Side-chain replacements in a minibinder against a Lentzea protein

The target was a Lentzea protein annotated as polyketide cyclase / dehydrase and lipid transport.

Target sequence: MTRSRSMPADAEAVFDVVSDLDNMTTWLPDAVEVELSGPNLIRLWFPGRHTDVDVERRVTVDWDRLRITWGSETTTSCSGTLQVLRLTPGRSAVSVRLTGPRGASVSSVEAWVEAALDALQTVVDAESRTKQAVHQPAR

Starting binder sequence: PTPKEREDARMRKENKANSEKLLERALALRGAGKGDYAKLTSLIEQIADLVFDDEMEPSETKRKLDETKAAFEAVEAAAN

Computed backbone of the complex, before any changes:
Amino acid sequence: MTRSRSMPADAEAVFDVVSDLDNMTTWLPDAVEVELSGPNLIRLWFPGRHTDVDVERRVTVDWDRLRITWGSETTTSCSGTLQVLRLTPGRSAVSVRLTGPRGASVSSVEAWVEAALDALQTVVDAESRTKQAVHQPAR
Amino acid sequence: PTPKEREDARMRKENKANSEKLLERALALRGAGKGDYAKLTSLIEQIADLVFDDEMEPSETKRKLDETKAAFEAVEAAAN
Repeated sequence: MTRSRSMPADAEAVFDVVSDLDNMTTWLPDAVEVELSGPNLIRLWFPGRHTDVDVERRVTVDWDRLRITWGSETTTSCSGTLQVLRLTPGRSAVSVRLTGPRGASVSSVEAWVEAALDALQTVVDAESRTKQAVHQPAR
Repeated sequence: PTPKEREDARMRKENKANSEKLLERALALRGAGKGDYAKLTSLIEQIADLVFDDEMEPSETKRKLDETKAAFEAVEAAAN
């Protein structure tokens, strides 16, 4: 599953938000619980159709590529990659490719990802407006 | 690095830049409520999948990107 969204901020500002793992719970939607359980280790809880899914995944943060990966190449579920892309100044895109858990509803995972991207847009828009509340090349 | 590795790296950088430009155009058109939303969403997903694929030969990425660009431009033209 892949989803992409335009963001009203520079790519680096967006990546600052998504790479701040300590603060994920402040902006992520509640339907899937995401917690930092150690340095670069996240715990994911998904409501499932038959059983709930509760897993841990290693997170890799790549500042050179503006890319976050959870899971590994051999991980076949509850894994994915988030990529921030530079567009024009003041605009970027976030693309997410992920594989949900086998027991979780596909539509529930899709809805959560859309809500997370909505929340991210809101956060980066608000931060952009605050930083630009007084924009003057004062020099 | 070999000459092939150097050329592949150059092509990957160019493909990424072209993918970013095309993605921006497609996101802008969909965000404006123009064009066939389902076709645009499918094309946007295809562009993003090309960005994620680090293992594909750069010439194959370019070929697929050119095909996706042509399909996008047809949707764009129909929207105008």

Every structure and binding outcome described here was computed, and none was measured experimentally.

The first mutant changed binder Asp54 to Gln, at a loop position that formed a salt bridge with target Arg67. Relative to the reference, meaning the best design so far and here the starting binder, the replacement lowered predicted affinity. The mutant could not be placed reliably on the target, but losing the negative charge was a plausible cause.

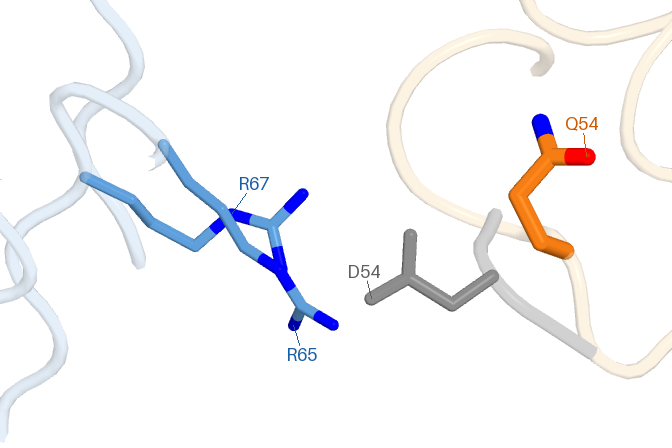
Binder Asp54 to Gln, with the old side chain gray, the new one orange, and target Arg65 and Arg67 blue. Only one of the repeated predictions is pictured each time, with dashes for its possible hydrogen bonds; the text counts only contacts that most of the models share.

The next mutant combined Glu20 to Lys with Asp54 to Asn. Glu20, in the binder's first helix, grazed target Leu85, Arg86 and Leu87, while Asp54 paired with target Arg67. With these replacements, predicted affinity fell. The binding geometry was uncertain, though both changes made the binder more positive near target arginines.

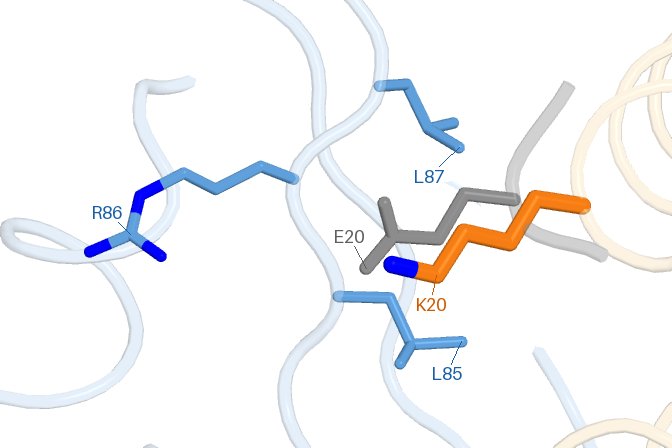
Glu20 to Lys, with target Leu85, Arg86 and Leu87.

Leu23 to Asn came with Asp49 to Trp. Leu23, in the first helix, lightly touched target Leu85, Ala93 and Ser95; Asp49, in the second, hydrogen-bonded to target Thr2 and formed a salt bridge with Arg97. Introducing both was predicted to weaken binding greatly. No dependable complex emerged, and either lost nonpolar surface or lost polar bonds could have been responsible.

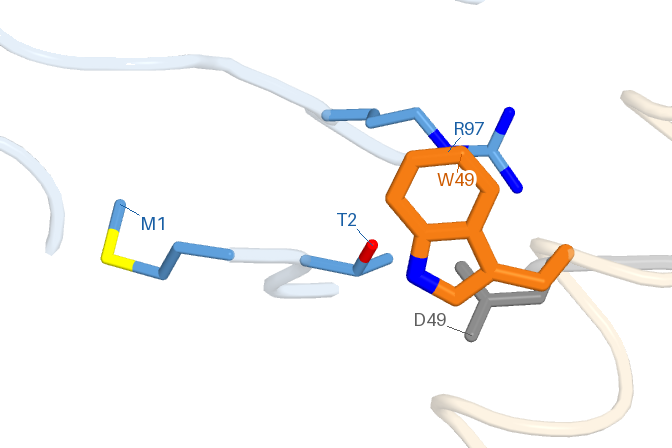
Asp49 to Trp, overlaid on the reference pose, with target Met1, Thr2 and Arg97.

Leu27 to Ser altered a first-helix residue resting against target Arg5 and Ser6. This mutant was predicted to perform far worse than the reference. Its placement was unresolved, but small, polar serine probably could not cover that strand as leucine had.

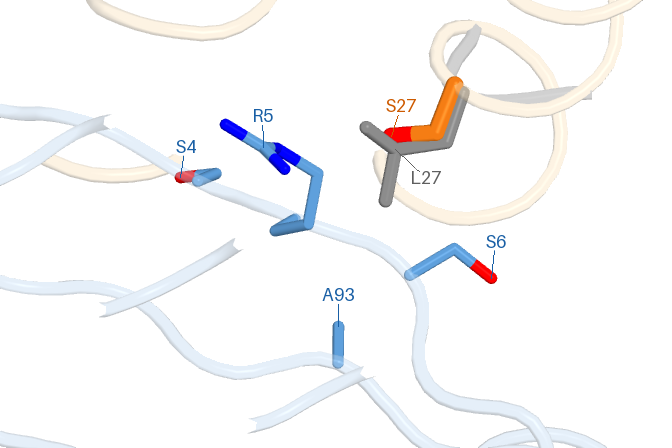
Leu27 to Ser, overlaid on the reference pose, with target Ser4, Arg5 and Ser6.

Leu27 to Met changed the same position, together with Phe52 to Ser in the second helix. The Phe52 ring lay across target Thr2, Thr81, Gln83, Ser95, Val96 and Arg97. The mutant was expected to bind less strongly than the reference. It had no trustworthy pose; removing the broad aromatic contact was a likely cost, although the replacements were not separated.

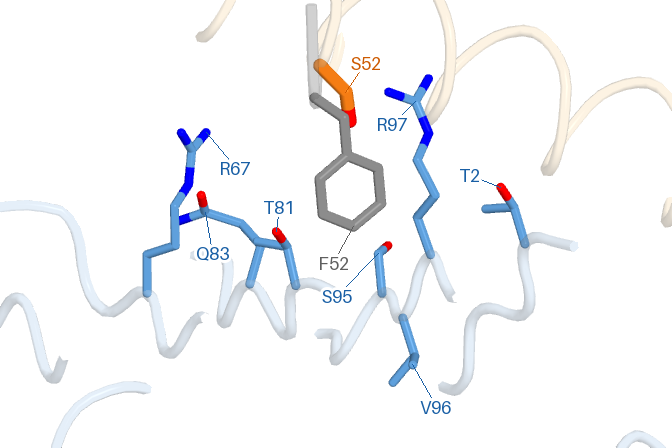
Phe52 to Ser, overlaid on the reference pose, with target Thr81, Gln83, Ser95, Val96 and Arg97.

Arg30 to His replaced a first-helix residue that hydrogen-bonded to the backbone of target Ser4 but sat near the like charge of Arg5. Against the reference, it reduced computed affinity. The new contacts were uncertain, though histidine may have been too short to keep the bond.

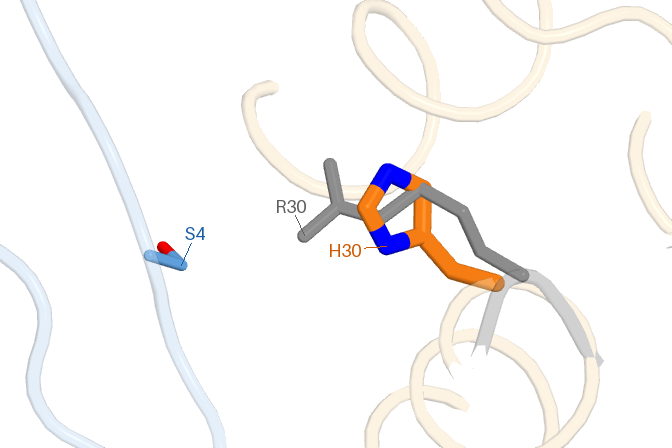
Arg30 to His, with target Ser4.

Leu23 to Arg was paired with Glu45 to Gln. Leu23 skimmed the target around Leu85, and Glu45, in the second helix, formed a salt bridge with target Arg3. With this pair, predicted affinity dropped steeply. No clear binding mode was found. Adding a positive charge and removing a negative one could both have been costly on this arginine-rich surface.

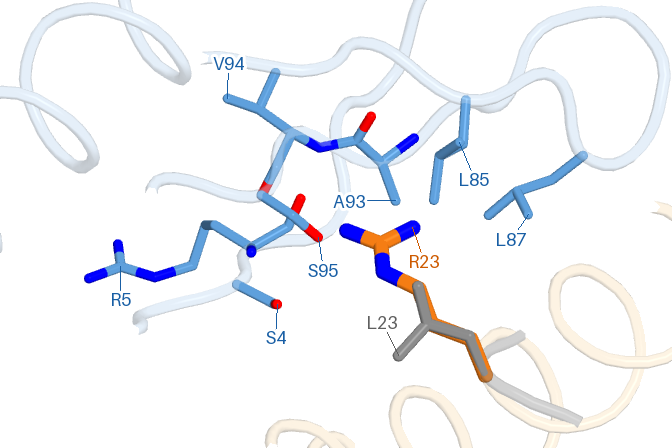
Leu23 to Arg, overlaid on the reference pose, with target Arg5, Leu85, Leu87, Ala93 and Ser95.

Glu24 to Gly removed a first-helix side chain that leaned on target Leu87 and hydrogen-bonded to Thr88. Predicted affinity registered a large rise, and this mutant became the reference. Gly24 scarcely reached Leu87, but the backbone of binder Val51 gained a hydrogen bond to target Arg67, and binder Asp54 gained a salt bridge with target Arg65. Removing bulk may have let the binder settle into a better position.

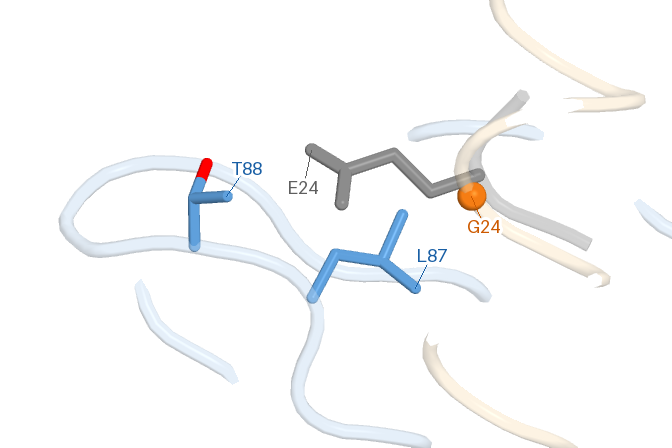
Glu24 to Gly, with target Leu87 and Thr88.

With Gly24 carried forward, Glu20 to Arg was combined with Glu45 to Asp. Glu20 now lay against target Leu85, while Glu45 contacted target Thr2 and paired with Arg3. Introducing both was expected to weaken binding. Arg20 sat near target Arg86, and Asp45 kept the salt bridge but lost the Thr2 contact, so repulsion, shorter reach or both may have mattered.

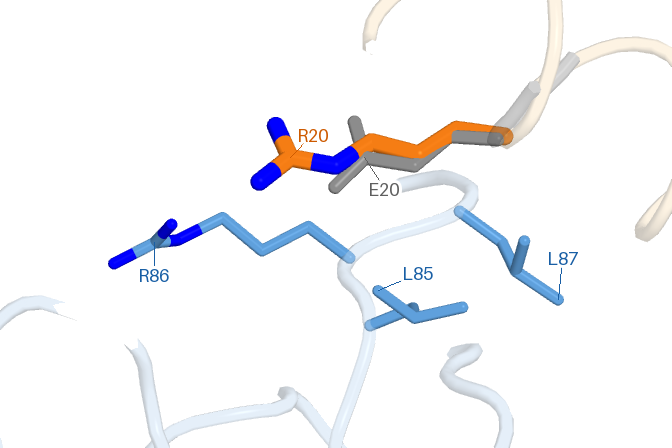
Glu20 to Arg, with target Leu85, Arg86 and Leu87.

Phe52 to Gln and Asp54 to Trp replaced the ring spanning the target's strands and the acid bridging target Arg65 and Arg67. In the predictions, this mutant performed far worse than the reference. It could not be positioned with confidence, plausibly because two anchors were removed together.

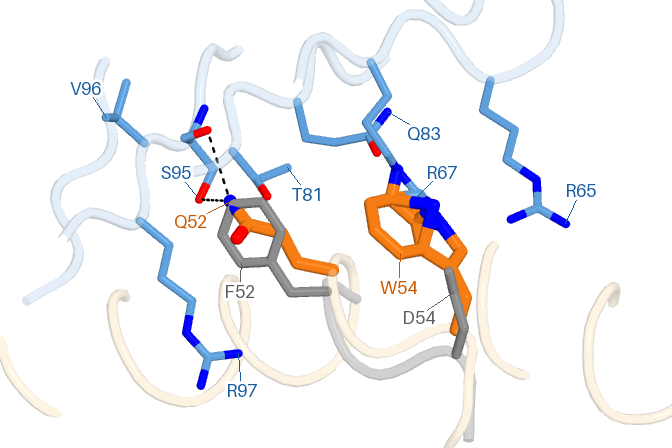
Phe52 to Gln and Asp54 to Trp, with target Arg65, Arg67, Thr81, Gln83 and Arg97.

Leu23 to Phe came with Glu45 to His, altering the light contact around target Leu85 and the salt bridge to target Arg3. The mutant was predicted to bind much less strongly than the reference. Its geometry remained unsettled. Crowding by the ring and loss of the acid were both possible causes.

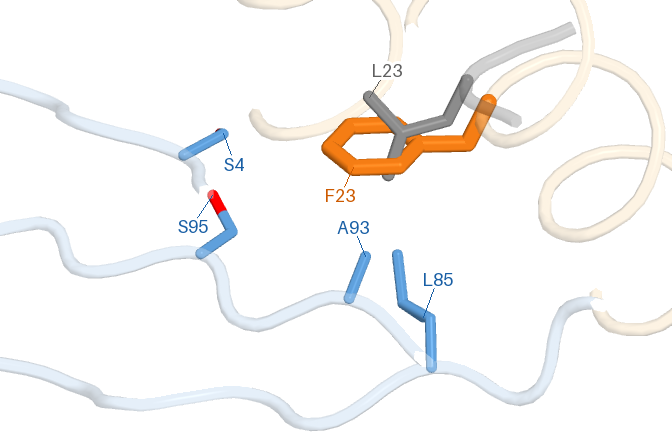
Leu23 to Phe, with target Ser4, Leu85, Ala93 and Ser95.

Leu23 to Met was combined with Leu27 to Phe. Leu23 only brushed target Leu85, Ala93 and Ser95, while Leu27 covered target Ser4, Arg5 and Ser6. Compared with the reference, the pair greatly raised predicted affinity, and both were carried forward. Met23 nestled against target Leu85 and Leu87, and Phe27 covered the same strand as before, although binder Arg30 lost its hydrogen bond to Ser4. Flexible methionine and a broader ring probably filled the interface better, but neither could be credited alone.

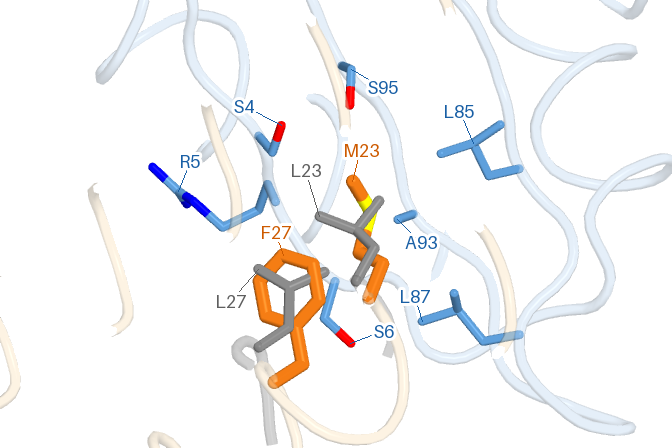
Leu27 to Phe and Leu23 to Met, with target Ser4, Arg5, Ser6, Leu85 and Leu87.

Ala48 to Gln accompanied Asp54 to Gln. Ala48, in the second helix, just reached target Thr2, Ser4 and Ser95, and Asp54 paired with target Arg65 and Arg67. With both replaced, computed affinity fell sharply. No reliable arrangement emerged; neutral Gln54 could not form salt bridges, and Gln48 may have lacked room.

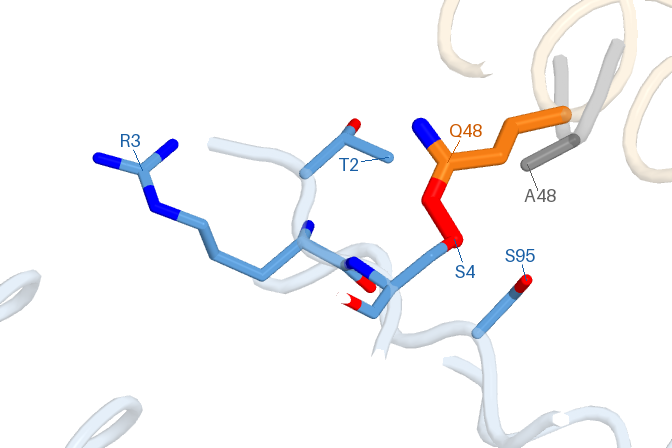
Ala48 to Gln, with target Thr2, Arg3, Ser4 and Ser95.

Lys16 to Gln was tried with Phe52 to Gln. Lys16, in the first helix, sat near the like charge of target Arg86, and Phe52 covered target Thr81, Gln83, Ser95, Val96 and Arg97. Predicted affinity showed a large decline. Gln16 grazed target Arg65, Gln83 and Leu85. Gln52 gained a backbone hydrogen bond with Arg97 but lost contact with Ser95 and Val96, while binder Asp49 formed a salt bridge with Arg97. These polar gains apparently could not make up for the ring.

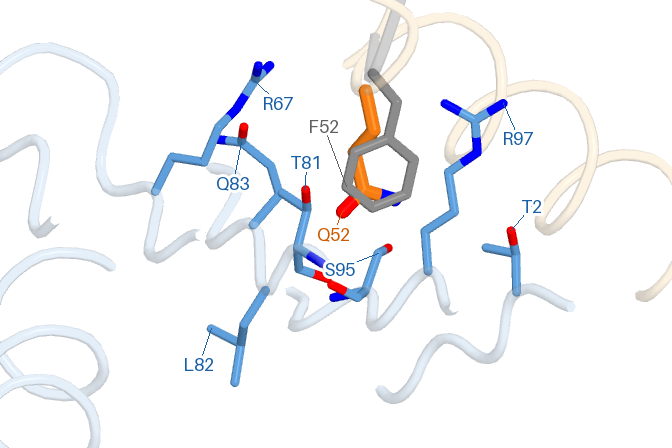
Phe52 to Gln, with target Thr81, Gln83, Ser95 and Arg97.

Ile44 to Ser changed a second-helix residue in marginal contact with target Ser4. Introducing it was predicted to weaken binding substantially. Ser44 kept that faint contact, and binder Asp49 gained contact with target Thr2. The contacts did not explain the loss.

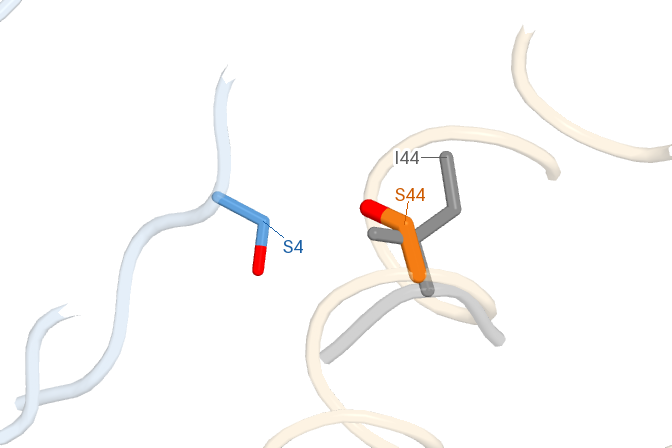
Ile44 to Ser, with target Ser4.

Glu20 to Val replaced a residue that now rested on target Leu85 and Arg86 and hydrogen-bonded to the Arg86 backbone. The mutant's computed performance was worse than that of the reference. Val20 retained only the Leu85 contact. Binder Phe52 gained a backbone hydrogen bond to target Arg67, and binder Lys16 no longer sat near Arg86, but losing the glutamate's interactions probably outweighed both.

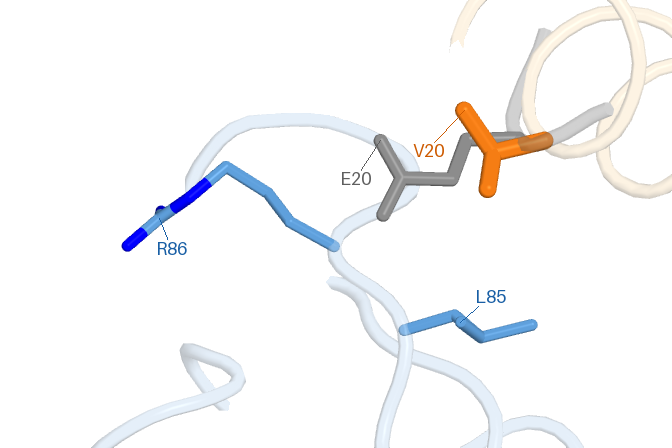
Glu20 to Val, with target Leu85 and Arg86.

Lys16 to Leu was combined with Ile44 to Asn, at positions near target Arg86 and Ser4, respectively. The mutant was predicted to bind more strongly than the reference, and replaced it. Leu16 lightly touched target Gln83 and Leu85, and Asn44 still grazed Ser4. Binder Asp49 gained contact with target Thr2, binder Val51 and Phe52 lost their packing against Gln83, and binder Glu55 approached the like charge of target Glu73. Relief of repulsion from Arg86 may have helped, but neither replacement was tested alone.

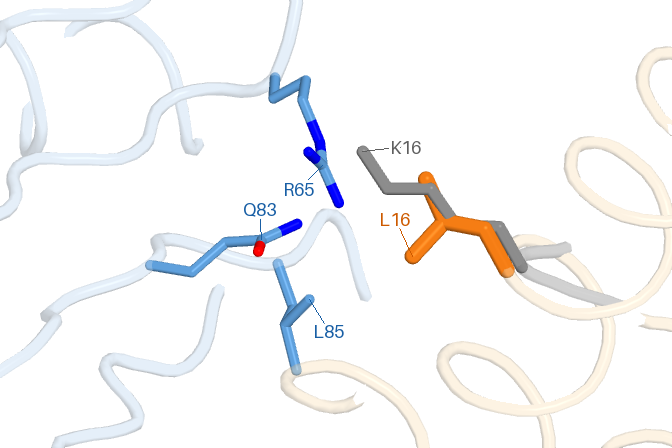
Lys16 to Leu, with target Arg65, Gln83 and Leu85.

This mutant was the best overall, with a confidently modelled interface and far better predicted binding than the start. It carried Lys16 to Leu, Leu23 to Met, Glu24 to Gly, Leu27 to Phe and Ile44 to Asn.

Final binder sequence: PTPKEREDARMRKENLANSEKLMGRAFALRGAGKGDYAKLTSLNEQIADLVFDDEMEPSETKRKLDETKAAFEAVEAAAN

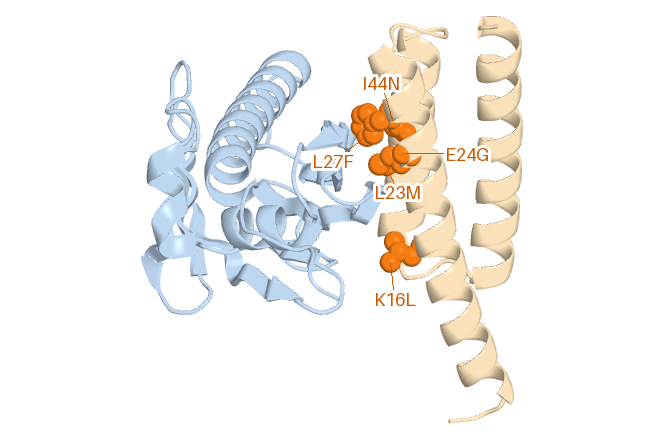
The whole final complex, with the target pale blue, the binder pale orange, and side chains that differ from the start as orange spheres.

Overall, the predictions favored a binder that laid large nonpolar side chains across the target's strands and met its arginines with acids. Binder Met23 covered target Ser4, Leu85 and Leu87; Phe27 covered target Ser4 through Ser6; and Phe52 covered target Thr81 and Ser95 through Arg97. Around them, binder Glu20 engaged target Arg86, Glu45 engaged target Arg3, Asp49 engaged target Thr2, and Asp54 bridged target Arg65 and Arg67, the latter also bonding to the binder's Val51 backbone.

The predictions also favored glycine over glutamate at binder position 24, and Leu16 with Asn44 as a pair. They disfavored serine at 27 or 44, histidine at 30, and loss of the acid at 20 or 54. On the less direct evidence of double mutants, they also argued against replacing Glu45, Asp49 or Phe52, enlarging Ala48, or placing positive charge at 20 or 23.